Changing an antibody Fv against a CCA tRNA nucleotidyltransferase

The binder covers a patch of short helices and connecting loops on the CCA tRNA nucleotidyltransferase from Acidimicrobiales (the sequence may be one domain of it). Charged side chains line one part of this surface, while glycines and nonpolar residues make up much of the rest.

Target: MWRIGELAEEARRAAERPGMDGAEVMAHLGIGPGRHVGEALAHLLVLKRDEGDLERSELEARLDAWWAARS

Starting Fv: VH: EVQLLESGGGLVQPGGSLRLSCAASGFTISSYFLSWVRQAPGKGLEWVSAISSKRGEIYYADSVKGRFTISRDNSKNTLYLQMNSLRAEDTAVYYCAKHDSAVLYWGQGTLVTVSS VL: DIQMTQSPSSLSASVGDRVTITCRASQSILNYLNWYQQKPGKAPKLLIYAASSLESGVPSRFSGSGSGTDFTLTISSLQPEDFATYYCQQTFSGIPITFGQGTKVEIK

Computed backbone of the complex, before any changes:
């Protein structure tokens, strides 16, 4: 049985920031607003779900790899 | 310790110009996507302009394109908004905002009043 | 552009009441939604990020829920210091950054 404090902490960890917003993704990849920004953000959520929070530099590297693989 | 401080607001006649400054402390402005957001008296928040981190790509809302120019001076850690050809509808409190991991952190704002 | 629609535009409530504010996006924004509190003469202050996560120092009476297009901010027991206007903001589209029109909460 989870105590109230443990449940609140778990909820906070599960809802931690995605690390980059649409503006930040757009600027990092050098792309305009549109469908590709949303796809990148969805990918970042998958990374968070699978690997937890990544350092910003690693997150940027993973985003670059994802973008490159699309072609 | 992170702070954003806007200045340069004031009263100006239609067609006039003002330059707003946003002095940043506690962080390096070239590392973040930065925006200007305005709020007309009694109204909601409207995004105006932005400059990207390292590359410095510049964006404007349609309502201000051709009249406003965003810039930054990294040596002074300061963001600027040059506002030309001001109109009554530009009257607002102008905030600078730092984009940081999907949230905005705001300065305290500076009031611009455009009135004849 | 992504339109953000808040409801209601204003409300009055008593100290201790449960207050609910809604925000609807014109297309899915996943969980890329923030809530801000703004008191008269002050800048907006972050309350909730990623739809449901509390910012540090924000009282636990504030909570957020929702994903996709429909989002809710709840104040479980309204306090006198909660008199303010509340804005939702999407961070999904890059630019333009868009906000709901605001909800003014008045305490009676």
């Amino acid at each position: 049985m989870w105590r109230i404090g443990e449940l609140a902490e778990e909820a906070r960890r599960a809802a931690e920031r995605p690390g980059m917003d649409g503006a930040e993704v757009m600027a990092h990849l050098g792309i305009g607003p549109g469908r590709h920004v949303g796809e990148a953000l969805a990918h970042l959520l998958v990374l968070k779900r699978d690997e937890g929070d990544l350092e910003r530099s690693e997150l940027e590297a993973r985003l670059d790899a994802w973008w490159a693989a699309r072609s | 310790e992170v702070q954003l401080l806007e200045s340069g607001g004031g009263l100006v006649q239609p067609g006039g110009s003002l330059r707003l400054s946003c002095a940043a402390s506690g962080f390096t402005i070239s590392s973040y996507f930065l925006s200007w957001v305005r709020q007309a008296p009694g109204k909601g928040l409207e995004w105006v302009s932005a400059i990207s981190s390292k590359r410095g790509e510049i964006y404007y809302a349609d309502s201000v394109k051709g009249r406003f120019t965003i810039s930054r001076d990294n040596s002074k850690n300061t963001l600027y908004l040059q506002m030309n050809s001001l109109r009554a509808e530009d009257t607002a409190v102008y905030y600078c905002a730092k984009h940081d991991s999907a949230v905005l952190y705001w300065g305290q704002g500076t009031l611009v009043t455009v009135s004849s | 552009d992504i339109q953000m629609t808040q409801s209601p535009s204003s409300l009055s409530a008593s100290v201790g009441d449960r207050v609910t504010i809604t925000c609807r996006a014109s297309q899915s924004i996943l969980n890329y939604l923030n809530w801000y509190q703004q008191k008269p003469g002050k800048a907006p202050k972050l309350l909730i990020y990623a739809a449901s996560s509390l910012e540090s120092g924000v009282p636990s009476r504030f909570s957020g829920s929702g994903s996709g297009t429909d989002f809710t901010l709840t104040i479980s027991s309204l306090q006198p210091e909660d008199f303010a206007t509340y804005y939702c903001q999407q961070t999904f589209s890059g630019i333009p950054i868009t906000f709901g029109q605001g909800t003014k909460v008045e305490i009676k």

Every structure here is modeled, and every binding outcome is a prediction drawn from the modeled interface, not a measurement. Binder residues are marked HC (heavy chain) or LC (light chain), and unmarked residues are the target's. Numbering is sequential along each chain. Each candidate is built on, and compared with, the parent sequence, meaning the best design so far.

1. LC F92D replaces a CDR-L3 phenylalanine that rests against G38 and L41. Predicted binding is much weaker, and the complex has no reliable placement. A helical glycine leaves a flat spot that suits a ring, so the likely cost is losing that nonpolar cover and putting a charge beside leucine.

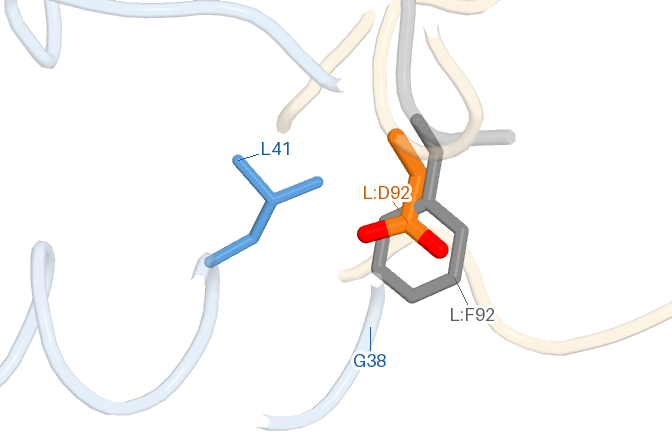
LC F92D laid onto the parent pose near G38 and L41, with the old side chain gray, the new one orange and target residues blue. Each close-up shows one of several predicted models, with close polar atoms joined by dashes; a bond that most other predictions lack is treated as absent in the text.

2. LC L30Y changes a CDR-L1 leucine lying on A42 and L45. The change is predicted to diminish binding. The model cannot place this candidate with confidence, but tyrosine may be too long and rigid for the patch.

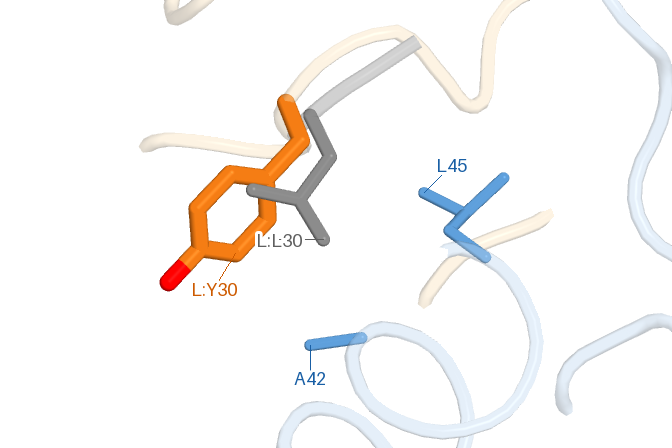
LC L30Y with A42 and L45.

3. HC Y59R + LC T91R alters a CDR-H2 tyrosine touching M26 and a CDR-L3 threonine that touches D21 and forms a backbone hydrogen bond with G22. The pair is computed to be highly unfavorable, with no trustworthy pose. Arginine might seem a natural partner for D21, but it could crowd the backbone pairing. Losing the ring on M26 could also be responsible.

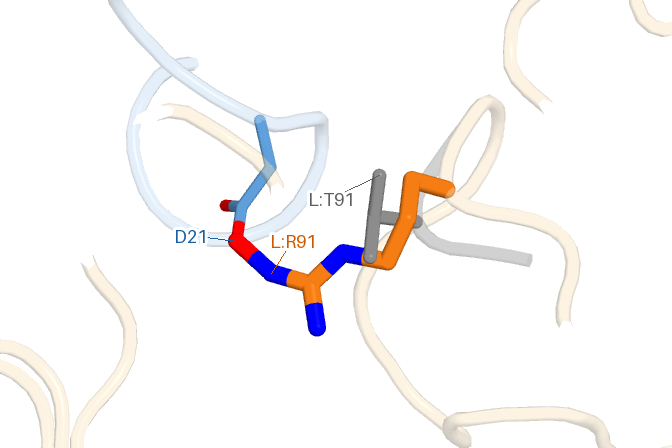
LC T91R beside D21.

4. HC A102Y + LC I95V changes a CDR-H3 alanine, which touches D21 and bonds to E24 through its backbone, and a CDR-L3 isoleucine on M26 and P33. Predicted binding is stronger, and both changes enter the parent sequence. The tyrosine lies along G19, M20 and D21 and hydrogen-bonds to the P18 backbone, while the valine keeps only P33. HC H99 also gains contact with A23, LC L30 with L41, and LC Y32 with D21. Broader loop coverage or a closer fit around the smaller valine could explain the gain.

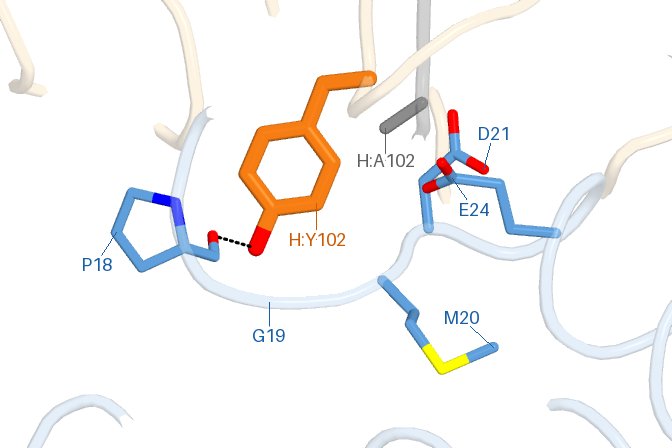
HC A102Y with P18, G19, M20, D21 and E24.

5. HC S101T adds a methyl group to a CDR-H3 serine whose backbone hydrogen-bonds to E24. This is predicted to be severely damaging, and no dependable pose emerges. Since the hydroxyl is retained, the branch next to the backbone probably crowds the site or alters the loop's shape.

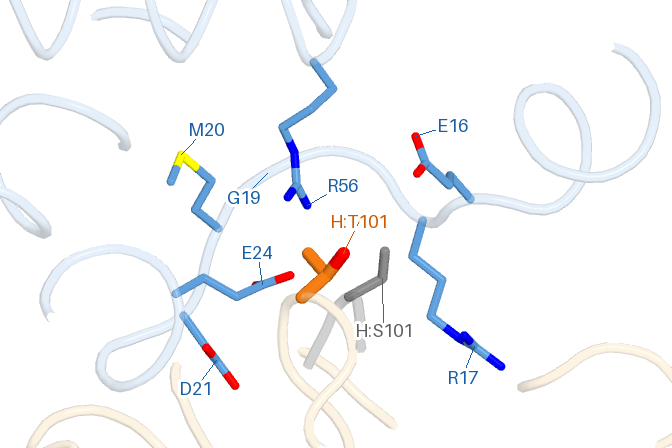
HC S101T laid onto the parent pose near R17, G19, D21 and E24.

6. HC R55L + LC T91Y replaces a CDR-H2 arginine, now lying against G30, and the threonine beside D21 and G22. Predicted binding is far weaker, and the placement is uncertain. This is another large side chain at LC 91, which suggests limited room, though the HC change could contribute.

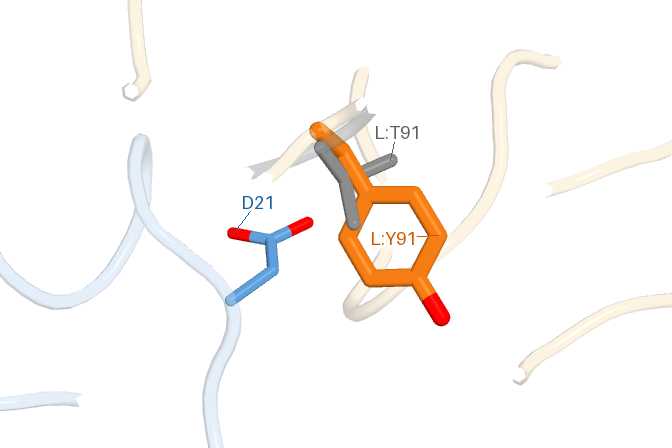
LC T91Y beside D21.

7. LC S93Q lengthens a CDR-L3 serine that only grazes P33. The change is predicted to boost binding greatly and joins the parent sequence. The glutamine settles against G34, and their backbones form a hydrogen bond. Across the interface, HC S101 now touches R17 and bonds to its backbone. HC Y102 gains a backbone bond to E24 but loses its P18 bond and D21 contact, and LC L30 leaves L41. Glutamine probably helps seat CDR-L3 against the exposed backbone of the glycine.

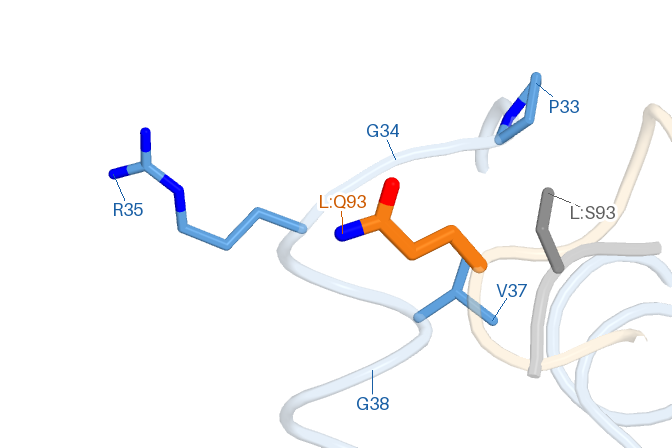
LC S93Q with P33, G34, R35 and G38.

8. LC Q93D puts a shorter, charged residue in place of the glutamine paired with G34. Predicted binding becomes much weaker. The aspartate makes no lasting target contact, even with R35 nearby. The bond from HC Y102 to E24 also goes, as do the contacts of LC N31 with L45 and LC T91 with A23, despite new ones from LC L30 to L41 and LC Y32 to D21. The backbone bond to G34 apparently depends on which side chain supports it.

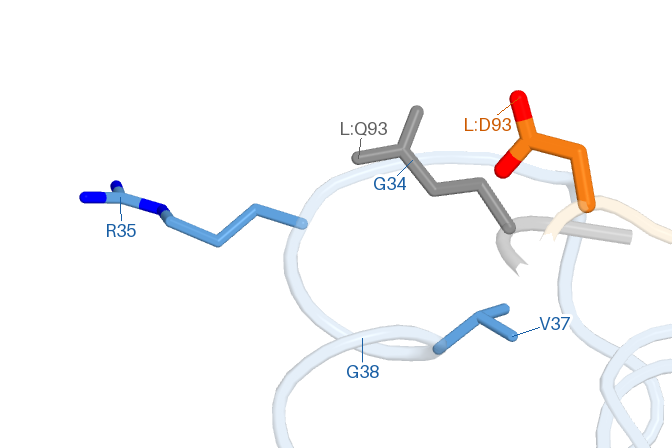
LC Q93D with G34, R35, V37 and G38.

9. HC G26H + HC Y102A changes a CDR-H1 glycine with no stable target contact and returns the tyrosine, which touches G19 and bonds to E24, to alanine. The combination is predicted to be advantageous and becomes the parent sequence. Alanine keeps the backbone bond to E24 and fits against M20 and D21, while the histidine stays off the target. The ring is evidently dispensable in this background, but the contacts do not show which change brings the gain.

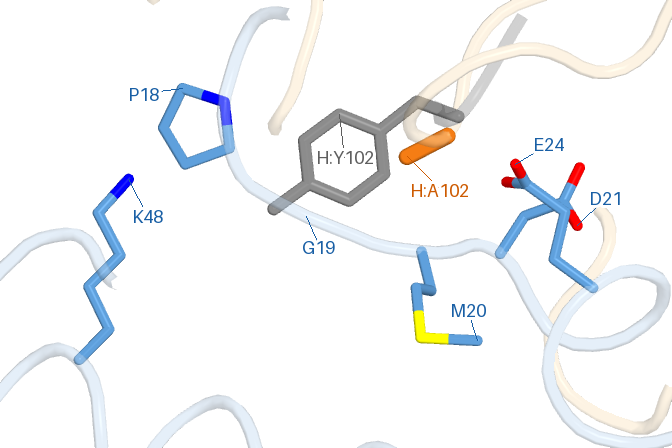
HC Y102A with G19, M20, D21 and E24.

10. LC L30K + LC G94T changes the leucine on A42 and L45 and a CDR-L3 glycine that brushes G22, A23, M26 and V37. Together they are predicted to diminish binding sharply, leaving no credible pose. Lysine brings charge to a nonpolar patch, and threonine adds bulk where there was no side chain, so either may be at fault.

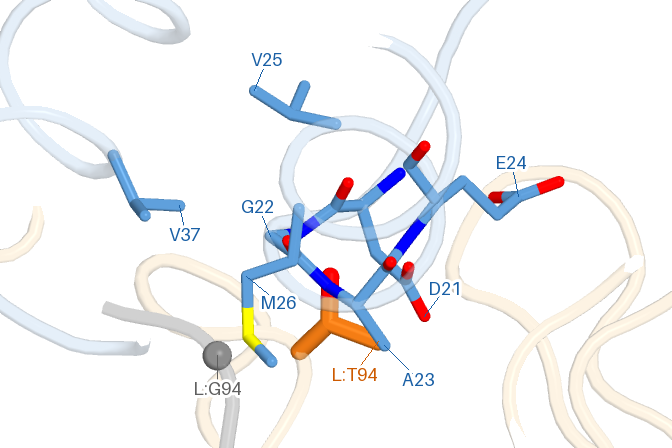
LC G94T laid onto the parent pose near G22, A23, M26 and V37.

11. HC S101R + LC G94R replaces the serine that bonds to E24 and the R17 backbone, along with the same glycine near G22 and V37. The result is computed to be very unfavorable, and the model finds no convincing arrangement. Both sites may be too confined for arginine, and HC R101 would also bring positive charge close to R17.

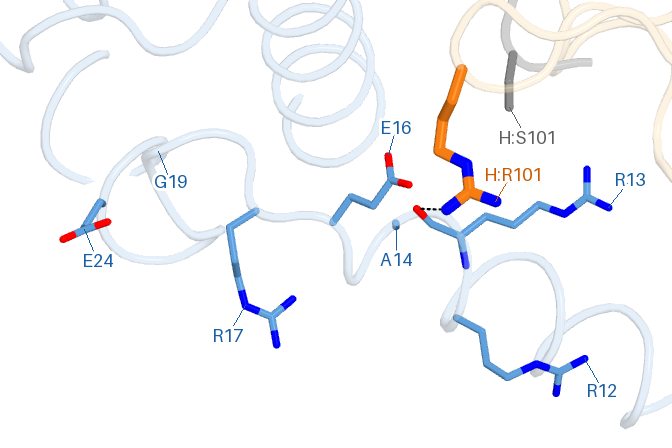
HC S101R with R12, E16, R17 and E24.

12. HC S101I + HC A102D changes neighbors that both bond to E24 through their backbones, with the serine also holding R17 and the alanine touching M20 and D21. Predicted binding is far weaker, again without a reliable pose. Isoleucine is branched and lacks the hydroxyl, while aspartate would plausibly be repelled by D21 and E24.

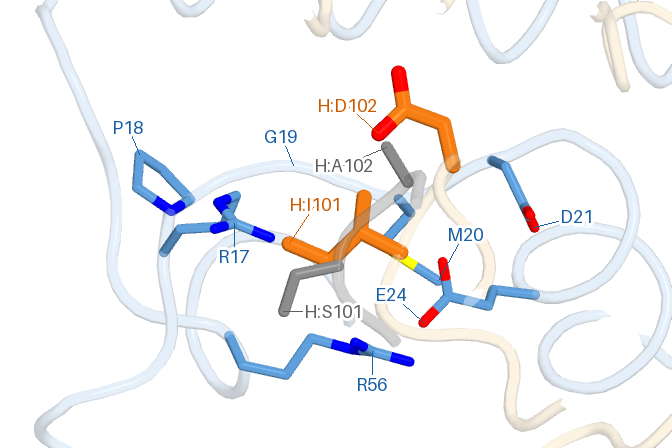
HC S101I + HC A102D laid onto the parent pose near R17, M20, D21 and E24.

13. HC Y59W + HC Y105R swaps the tyrosine on M26 and a CDR-H3 tyrosine hydrogen-bonded to R17. This pair is predicted to be strongly damaging. Tryptophan still covers M26 and LC Y32 gains L45, but the arginine finds no stable partner, and HC S101 loses its hold on R17. A positive charge disturbing the group around R17 is a reasonable explanation, although the tryptophan is not tested alone.

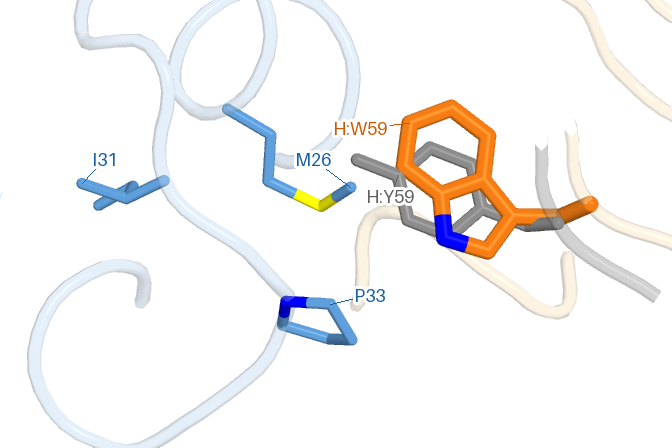
HC Y59W with M26, I31 and P33.

14. HC S101I + LC L30G replaces the serine bonded to R17 and E24 and removes the side chain covering A42 and L45. Much weaker binding is predicted, and the pose shifts. Isoleucine touches A14, R17 and G19 and keeps the E24 bond, but makes no bond to the R17 backbone. The glycine holds nothing, and LC N31 slips off L45. Isoleucine can therefore be accommodated, but its new packing seems not to offset the losses at the two sites.

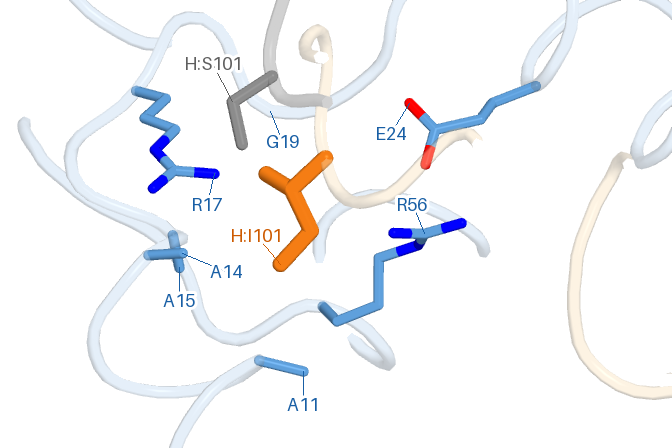
HC S101I with A14, R17, G19 and E24.

15. LC F92I + LC Q93M changes the ring on G38 and L41 and the glutamine paired with G34. The candidate is computed to be markedly unfavorable. Isoleucine keeps contact with G38 and L41, but methionine only skims G22 and G34, without the backbone bond. LC Y32 gains L45, while LC T91 loses D21 and A23 and HC S101 loses its bond to R17. As with aspartate at LC 93, the G34 pairing is gone, which may matter more than the loss of the ring.

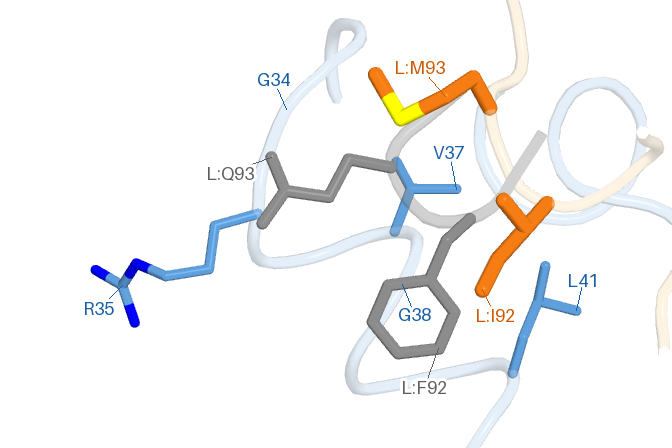
LC F92I + LC Q93M with G34, V37, G38 and L41.

The best design overall is candidate 9, which differs from the start by HC G26H + LC S93Q + LC I95V. Its predicted binding is far stronger than the starting Fv's, and its interface is modeled with confidence. Only LC S93Q shows a benefit when made alone.

Final Fv: VH: EVQLLESGGGLVQPGGSLRLSCAASHFTISSYFLSWVRQAPGKGLEWVSAISSKRGEIYYADSVKGRFTISRDNSKNTLYLQMNSLRAEDTAVYYCAKHDSAVLYWGQGTLVTVSS VL: DIQMTQSPSSLSASVGDRVTITCRASQSILNYLNWYQQKPGKAPKLLIYAASSLESGVPSRFSGSGSGTDFTLTISSLQPEDFATYYCQQTFQGVPITFGQGTKVEIK

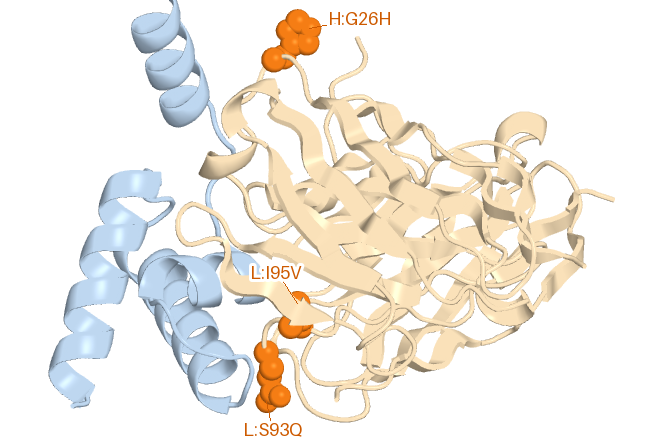
The whole final complex, with the target pale blue, the binder pale orange and side chains that differ from the start as orange spheres.

For this target, the predictions favor a close fit along the loop backbones, flanked by nonpolar cover. CDR-L3 does best with threonine at LC 91 pairing with G22, glutamine at LC 93 pairing with G34, and glycine at LC 94. The nonpolar surfaces are served by LC F92 on G38 and L41, LC Y32 on L41, LC L30 on A42 and L45, LC V95 on P33, and the rings of HC F33 and HC Y59 on M26.

On the charged side, the models favor small residues, serine at HC 101 and alanine at HC 102, with their backbones bonded to E24. HC H99 bonds to D21, and HC D100 forms a salt bridge with R12. R17 is held by HC S101, HC Y105 and LC E55, with HC V103 and LC Y49 packed against it. Several of these positions are never varied, so their roles rest on modeled contacts alone.

The predictions argue most directly against aspartate at LC 92 or LC 93, tyrosine at LC 30, and even threonine's small branch at HC 101. Extra bulk at LC 91 or LC 94 and positive charge near R17 also look risky, though that evidence comes only from paired changes.